# Shaping a nanobody against a DUF1033 protein

The target is a DUF1033 family protein from Sporosarcina. The site considered here spans a helix face, neighbouring strands and nearby loops.

Target sequence: MYEVIYMKADYEPWWMFEGWEEMVRLRQSFEELEEAIAFANSIMDEMRGCFSKEKTRKEAFTAFWNPGESTYCDGCDDDMQLYHGVFMLHDKKPFCFVKEK

Starting nanobody (VHH) sequence: EVQLVESGGGLVQPGGSLRLSCAASGRSSSIFGMAWYRQAPGKGRELVAGIITEDYTAYADSVKGRFTISRDNAKNTLYLQMNSLRPEDTAVYYCAAGSYLGNYESLRREESYDYWGQGTLVTVSS

In silico complex, binder last:
């Protein structure tokens, strides 16, 4: 079981802090790896049209962002940069499908 | 939040074509899935087409092969190209956008969309 994850959080997706599942905006399952890769790449291509910054870590996680898109953090009394994260799971574990720069 | 404004509606003869546009403004980077819905007089609102990416779309059976949904992310604009129009396509067309989709199948659910435009009228008549 392969799953493509899109999440939006005030941290990059490679941290996978406890509770990251609550930040998920799209989670699509596939039986075939090739289909999951095609879906993930289509999502990431869409993100490249919307966001000026992109970074990949651990060959598995890609973050997209526009500097200044933020949310207010009451605990921090400050604005936090928002990140749009895309990654894949295989059997509930991060799956390496993207090369780091 | 997000504001959606439709345009391009009008009166057209059967067999004609129209292109609808929906401009998104505000915090539009928060939206992920978008759709066109329509509501004919005396009927409920129904899905016409939805889009996650240009490769991952959904269409109502009644419009398949005649209508094409597309999106220009650089302009935050959603389009609906309507060809081979029929009197049954007469309706107010609404743009919808959602910040949470759950999965691809949710593209077809009205509850997936948090933001709605005011609508643009399309009339197909002789």
């Amino acid at each position: 079981m392969y799953e493509v994850i899109y999440m939006k959080a005030d941290y990059e997706p490679w941290w996978m802090f406890e509770g990251w599942e609550e930040m998920v905006r799209l989670r699509q399952s596939f039986e075939e790896l090739e289909e999951a890769i095609a879906f993930a790449n289509s999502i990431m291509d869409e993100m490249r049209g919307c966001f000026s910054k992109e970074k990949t870590r651990k060959e598995a996680f890609t973050a997209f962002w526009n500097p200044g898109e933020s949310t207010y953090c009451d605990g921090c009394d400050d604005d936090m940069q928002l990140y749009h994260g895309v990654f894949m799971l295989h059997d509930k574990k991060p799956f390496c499908f993207v090369k780091e720069k | 939040e997000v504001q959606l404004v439709e345009s391009g509606g009008g009166l057209v003869q059967p067999g004609g074509s129209l292109r609808l546009s929906c401009a998104a403004s505000g915090r539009s980077s928060s939206i992920f899935g978008m759709a066109w819905y329509r509501q004919a007089p005396g009927k409920g609102r129904e899905l016409v087409a939805g889009i996650i990416t240009e490769d991952y779309t959904a269409y109502a059976d009644s419009v398949k092969g005649r209508f094409t949904i597309s999106r220009d992310n650089a302009k935050n604009t959603l389009y609906l190209q309507m060809n081979s129009l029929r009197p049954e396509d007469t309706a107010v067309y609404y743009c919808a956008a959602g910040s949470y989709l759950g999965n691809y199948e949710s593209l077809r659910r009205e509850e997936s969309y948090d933001y709605w435009g005011q609508g643009t009228l399309v009339t197909v008549s002789s």

The target's helix face includes Phe39, Ser42, Ile43 and Glu46, and one of its strands runs from Arg25 to Gln28. Numbering is sequential along each chain and follows no antibody scheme. All structures and statements about binding come from computed predictions of the interface, not from measurement. Mutations are always in the binder, each made on the best design so far.

## Step 1. Thr53Ile + Asn103Val

Thr53 in CDR2 hydrogen-bonds to target Ser42 and rests against Ser42, Ile43 and Glu46. Asn103 in CDR3 only grazes the target strand. The pair is predicted to weaken binding greatly. No reliable pose emerges, and either mutation could be responsible.

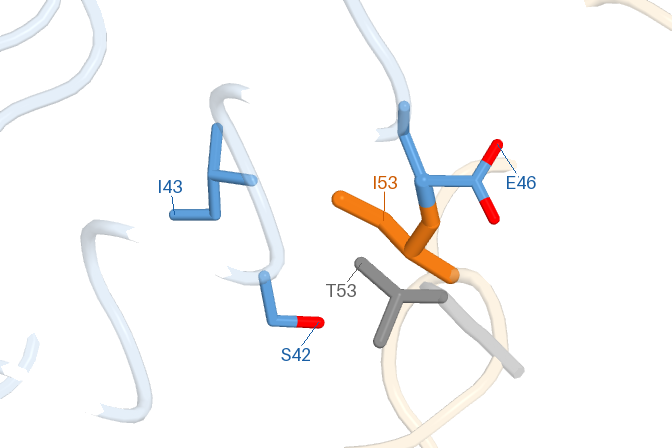
Thr53Ile, with the old side chain in gray, the new one in orange, and target Ser42, Ile43 and Glu46 in blue. The close-ups each come from a single predicted structure, whose polar contacts are dashed; the description keeps to bonds found in a majority of the models.

## Step 2. Ser99Gly + Gly102Phe

Both CDR3 residues hydrogen-bond through their backbones, Ser99 to target Arg25 and Gly102 to the main chain of Arg25 and Arg27. Predicted binding becomes far weaker, with no convincing placement of the nanobody. Phenylalanine may crowd the paired backbones, or the new glycine may loosen the loop.

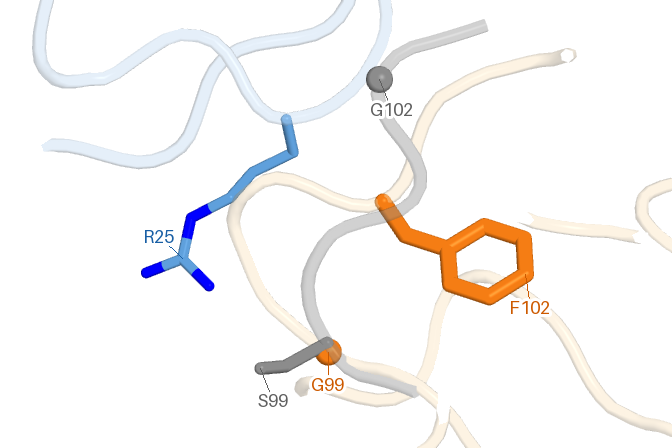
Ser99Gly + Gly102Phe overlaid on the earlier design's pose, beside target Arg25.

## Step 3. Asn103Pro

Asn103 lightly brushes target Leu26, Arg27 and Gln28. Proline here is predicted to weaken binding sharply, and the pose becomes uncertain. Because proline restricts the backbone and lacks an amide hydrogen, it may disturb the bonds that neighbouring Gly102 and Tyr104 make to the target strand.

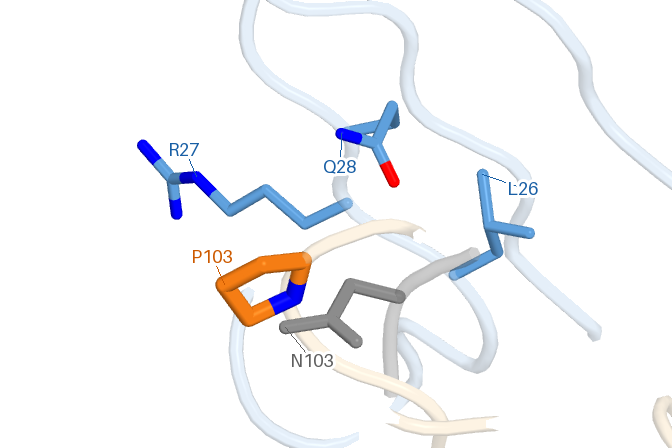
Asn103Pro beside target Leu26, Arg27 and Gln28.

## Step 4. Glu54Lys

Glu54 in CDR2 makes only glancing contact with target Glu46. The charge reversal is predicted to strengthen binding, and the variant becomes the best design so far. Lys54 also hardly meets Glu46, but binder Asp55 now settles against target Ser42, and binder Tyr104 against Gln28. Relief of repulsion between the glutamates is a likely reason, since charges interact without touching.

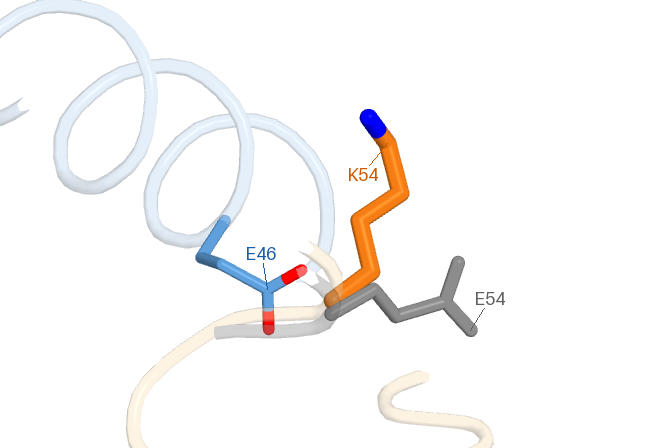
Glu54Lys near target Glu46.

## Step 5. Ser30Gly

Ser30 in CDR1 hydrogen-bonds to target Lys8. Removing its side chain leaves predicted binding essentially unchanged, so serine stays. Gly30 skims target Tyr6, Phe51 and His84. Binder Ile31 gains contact with target Glu46 and Met47, while binder Phe32 loses Tyr6 and Leu26, and these shifts may cancel out.

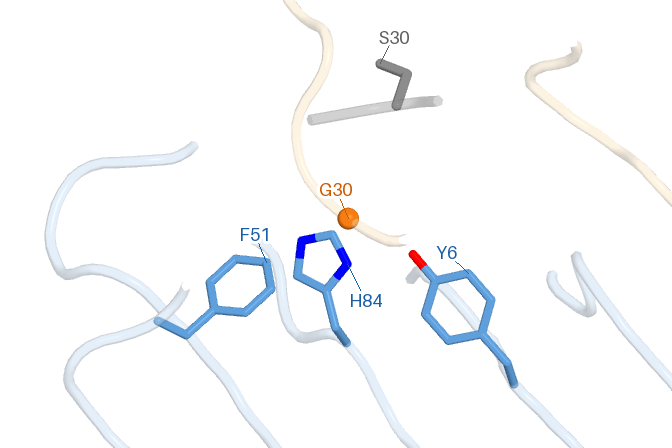
Ser30Gly with target Tyr6, Phe51 and His84, the old binder overlaid on the new pose.

## Step 6. Phe32Met + Asp55Pro

Phe32 in CDR1 lies against target Tyr6, Leu26 and Ile43, while Asp55 in CDR2 touches and hydrogen-bonds to Ser42. Together the mutations are predicted to weaken binding severely, leaving no dependable pose. Proline cannot supply aspartate's side-chain bond, and flexible methionine may fit the hydrophobic patch poorly, but their effects cannot be separated.

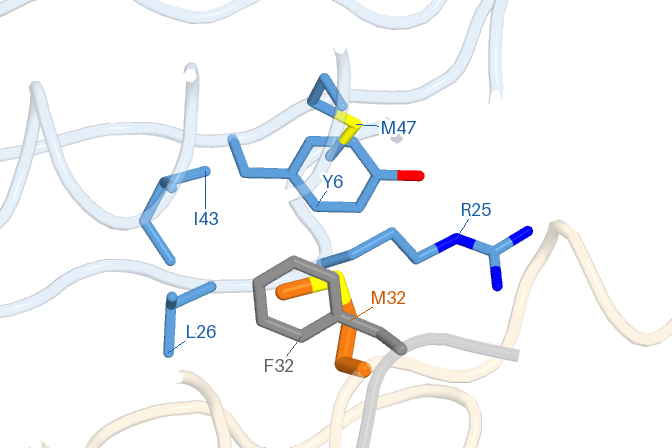
Phe32Met among target Tyr6, Arg25, Leu26, Ile43 and Met47.

## Step 7. Thr53Val

Thr53 sits against target Ser42, Ile43 and Glu46, with a hydrogen bond to Ser42. Valine has almost the same shape, with a methyl in place of the hydroxyl. This exchange is predicted to weaken binding greatly.

Val53 keeps the same neighbours but loses the hydrogen bond. Binder Asp55 also lets go of Ser42, and framework Arg71 loses its salt bridge to target Glu46. The hydroxyl therefore probably helps position CDR2 on the helix.

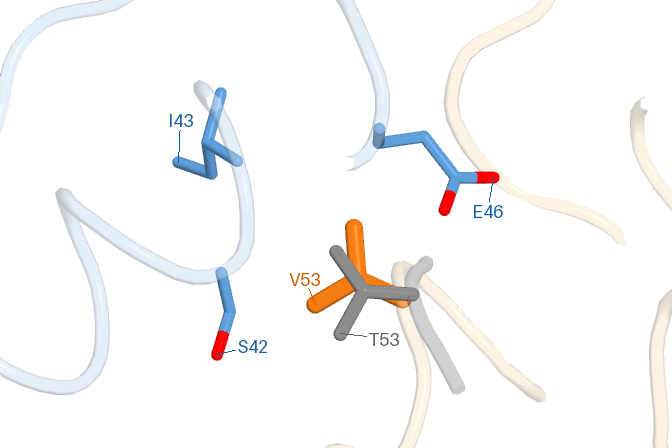
Thr53Val against target Ser42, Ile43 and Glu46.

## Step 8. Ile52His + Lys54Arg

Both CDR2 residues lie at the fringe of target Glu46. Modelled binding is much weaker after the exchange, and no trustworthy complex results. Their sparse contacts do not explain the loss, though a polar ring at position 52 might distort the loop.

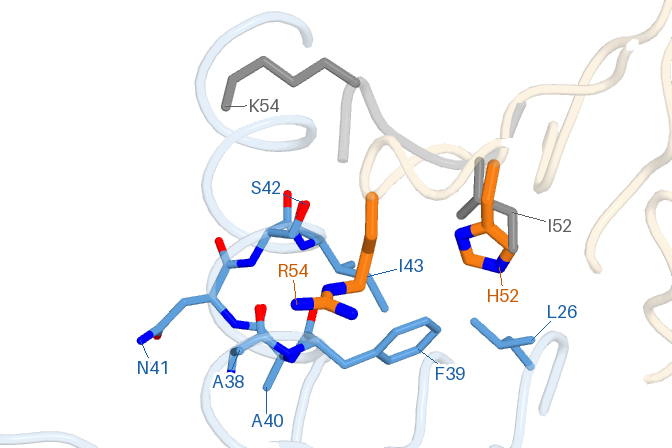
Ile52His + Lys54Arg overlaid on the earlier design's pose, with target Leu26 and Ala38 through Ile43.

## Step 9. Asp55Trp + Ser99Glu

Asp55 hydrogen-bonds to target Ser42, and the backbone of Ser99 to target Arg25. A large weakening of binding is predicted, without a settled pose. Bulky tryptophan may not fit beside the helix, although this step cannot distinguish the two mutations.

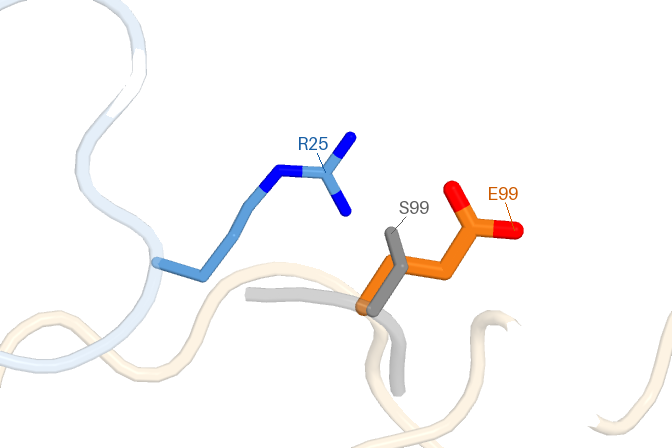
Ser99Glu beside target Arg25.

## Step 10. Ser29Lys + Thr53Lys

Ser29 in CDR1 hydrogen-bonds to target Glu69, as Thr53 does to Ser42. The lysines are predicted to weaken binding drastically, and their contacts cannot be assigned. Although acidic target residues lie near both, long charged chains probably cannot reproduce the close bonds of small hydroxyl residues.

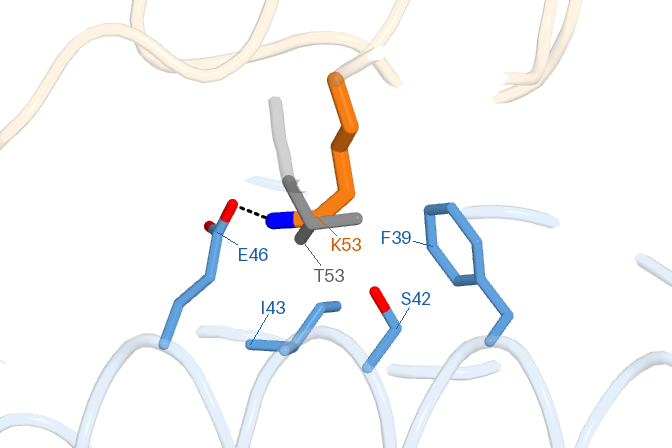
Thr53Lys with target Phe39, Ser42, Ile43 and Glu46.

## Step 11. Thr53Leu + Ser99Thr

Thr53 nestles against the target helix at Ser42, while Ser99 bonds to target Arg25 through its backbone. Predicted binding weakens steeply, and no clear pose remains. Loss of the hydroxyl at position 53 could suffice, as step 7 suggests, but Thr99 may contribute.

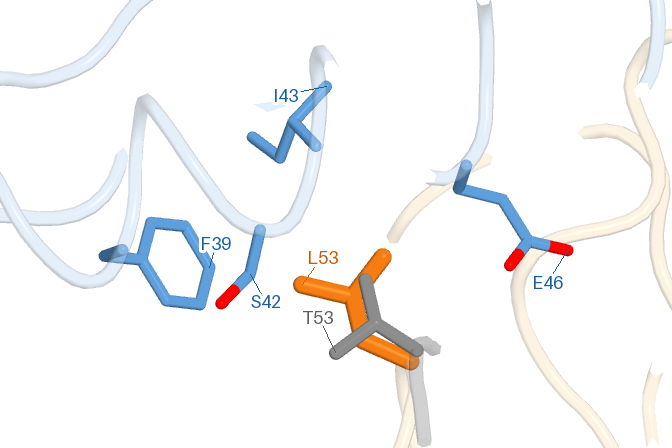
Thr53Leu with target Phe39, Ser42, Ile43 and Glu46.

## Step 12. Phe32Ile + Gly98Ala

Phe32 covers target Tyr6, Leu26 and Ile43, whereas Gly98 in CDR3 has no lasting contact with the target. This pair is predicted to strengthen binding, and both mutations join Lys54 in the best design so far.

Ile32 retains Tyr6 and Leu26, and Ala98 still makes no steady contact. Binder Ser30 now leans on target Lys8, while binder Asp55 loses its packing against Ser42 and Arg71 its salt bridge to Glu46. These contacts do not readily explain the gain. Isoleucine may suit the patch better, or alanine may stiffen CDR3.

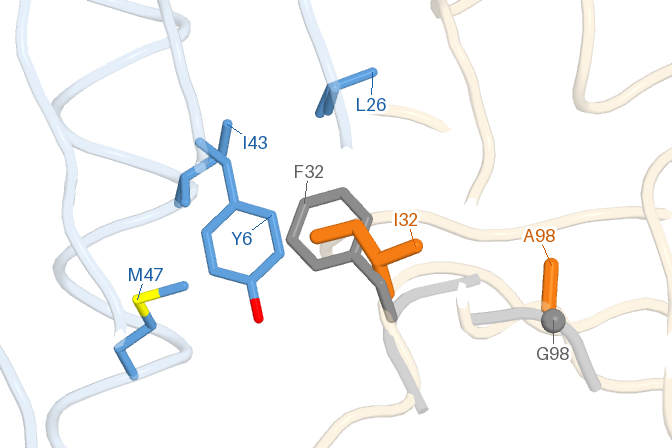
Phe32Ile + Gly98Ala with target Tyr6, Leu26, Ile43 and Met47.

## Step 13. Ser30Gly + Ser99Glu

Ser30 touches and hydrogen-bonds to target Lys8, and Ser99 makes its backbone bond to target Arg25. Binding is predicted to strengthen, so both mutations are carried forward.

Glu99 lies along Arg25 in a salt bridge, and the Gly30 backbone bonds to the same arginine. Binder Ser29 gains hydrogen bonds to target Lys8 and His84 while leaving Phe51, and binder Ile52 reaches target Leu26. Charge pairing is a plausible cause, since Ser30Gly alone is neutral in step 5, but the background differs and the mutations may cooperate. The result also casts suspicion on Trp55 in step 9.

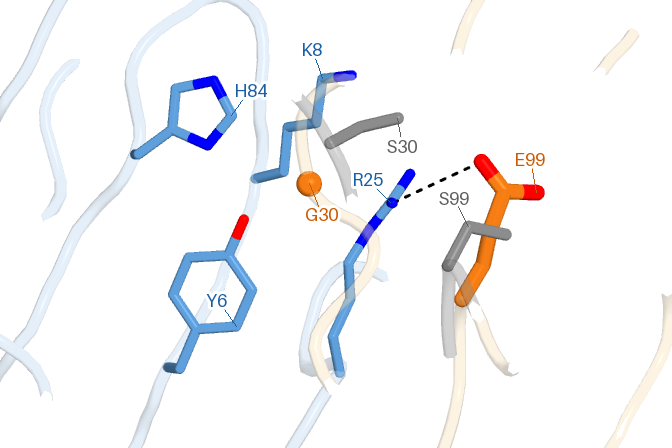
Ser30Gly + Ser99Glu with target Tyr6, Lys8, Arg25 and His84.

## Step 14. Ile32Val + Ile52Glu

Both isoleucines contact target Leu26, and Ile32 also meets Tyr6 and Arg25. Replacing them is predicted to weaken binding greatly, with no credible pose. Valine may underfill the patch, and glutamate probably pays a price for bringing charge against a hydrophobic surface.

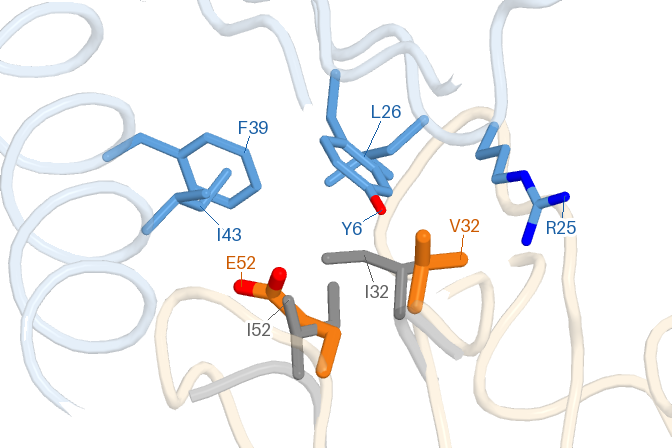
Ile32Val + Ile52Glu overlaid on the earlier design's pose, with target Tyr6, Arg25, Leu26, Phe39 and Ile43.

## Step 15. Thr53Leu + Gly102Ser

Thr53 bonds to target Ser42, and Gly102 pairs with the target backbone at Arg25 and Arg27. Computed binding is far weaker, and the nanobody finds no definite position. The missing threonine hydroxyl is again a likely factor, so the cost of Ser102 remains unknown.

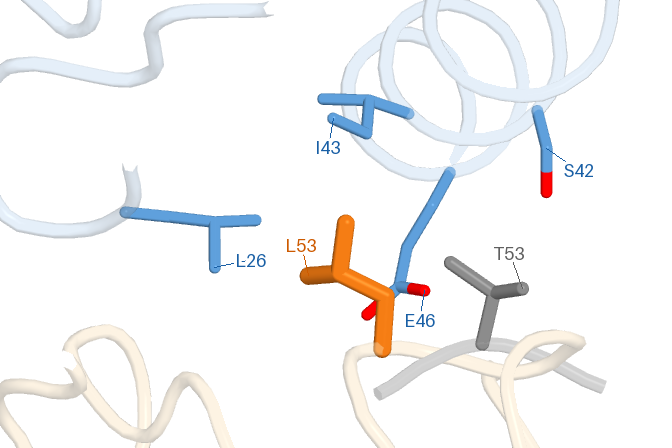
Thr53Leu with target Leu26, Ser42, Ile43 and Glu46.

## Step 16. Asp55Glu + Tyr100Gln

Asp55 hydrogen-bonds to target Ser42, and Tyr100 in CDR3 lies across target Val24 and Arg25. The combination is predicted to weaken binding.

Glu55 preserves the Ser42 bond, but Gln100 reaches only Arg25. Binder Ser29 trades its bonds to target Lys8 and His84 for contact with Phe51, and Gly30 releases Arg25. Losing the aromatic ring may unsettle this network, though the longer acid could also matter.

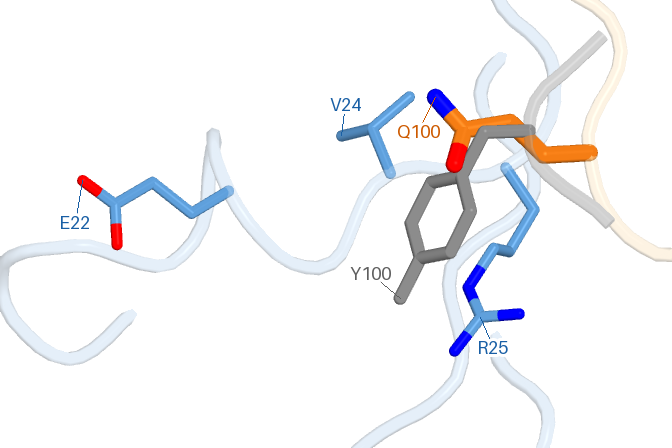
Tyr100Gln beside target Glu22, Val24 and Arg25.

## Step 17. Ser29Leu + Thr53Val

Ser29 hydrogen-bonds to target Glu69 and His84 and, through its backbone, to Lys8. Thr53 bonds to target Ser42. Removing both hydroxyls is predicted to weaken binding sharply.

Leu29 rests on target Phe51, Val53 stays against the helix, and binder Ile52 gains target Phe39. However, binder Gly30 and Asp55 lose their hydrogen bonds, and Glu99 no longer lies along Arg25. As in step 7, nonpolar contact seems a poor substitute for polar bonds, although Val53 alone could explain the loss.

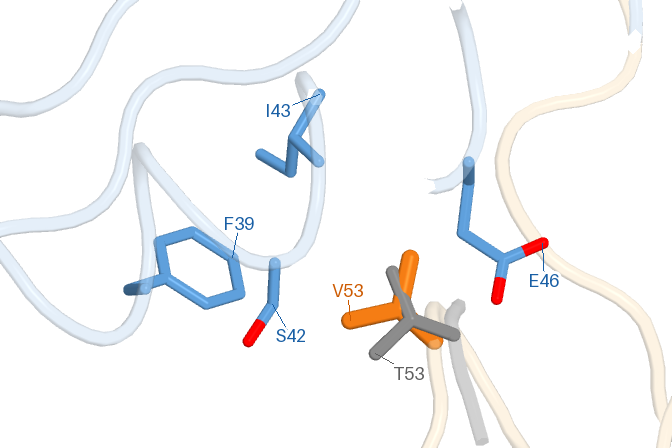
Thr53Val with target Phe39, Ser42, Ile43 and Glu46.

## The resulting design

The best design overall comes from step 13 and carries Ser30Gly + Phe32Ile + Glu54Lys + Gly98Ala + Ser99Glu. It is predicted to bind far more strongly than the starting nanobody, with a confidently modelled interface.

Final sequence: EVQLVESGGGLVQPGGSLRLSCAASGRSSGIIGMAWYRQAPGKGRELVAGIITKDYTAYADSVKGRFTISRDNAKNTLYLQMNSLRPEDTAVYYCAAAEYLGNYESLRREESYDYWGQGTLVTVSS

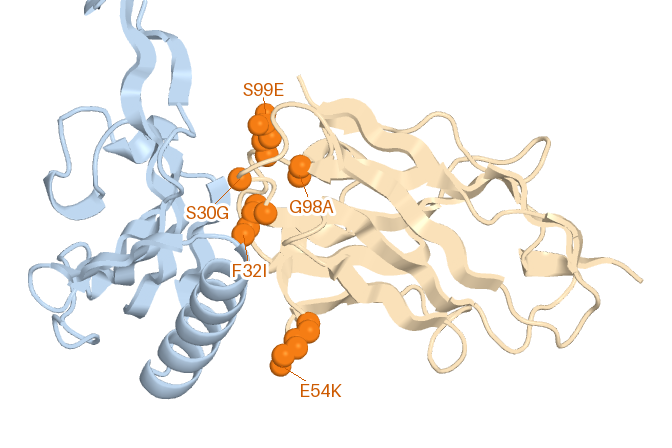
The whole final complex, with the target in pale blue, the binder in pale orange and the side chains that differ from the start as orange spheres.

## What this target wants from a binder

At the helix, the predictions favor threonine at binder position 53, probably for its hydrogen bond to target Ser42. Binder Asp55 shares that serine, Tyr56 lies against target Phe39, and framework Asn73 bonds to target Glu46. Near that acid, lysine is preferred to glutamate at binder position 54.

Along the strand, the favored design uses the backbones of Leu101, Gly102 and Tyr104 for hydrogen bonds, and surrounds target Arg25 with acidic Glu99, aromatic Tyr100 and the Gly30 backbone. Hydrophobic Ile32 and Ile52 cover target Leu26, while small, polar Ser29 links to target Lys8, Glu69 and His84. Evidence for these side chains comes mostly from paired mutations and is less certain.

The predictions argue most directly against removing the hydroxyl at binder position 53 or placing proline at 103. More tentatively, they disfavor bulk at 102, proline or tryptophan at 55, and polar or charged residues at 52.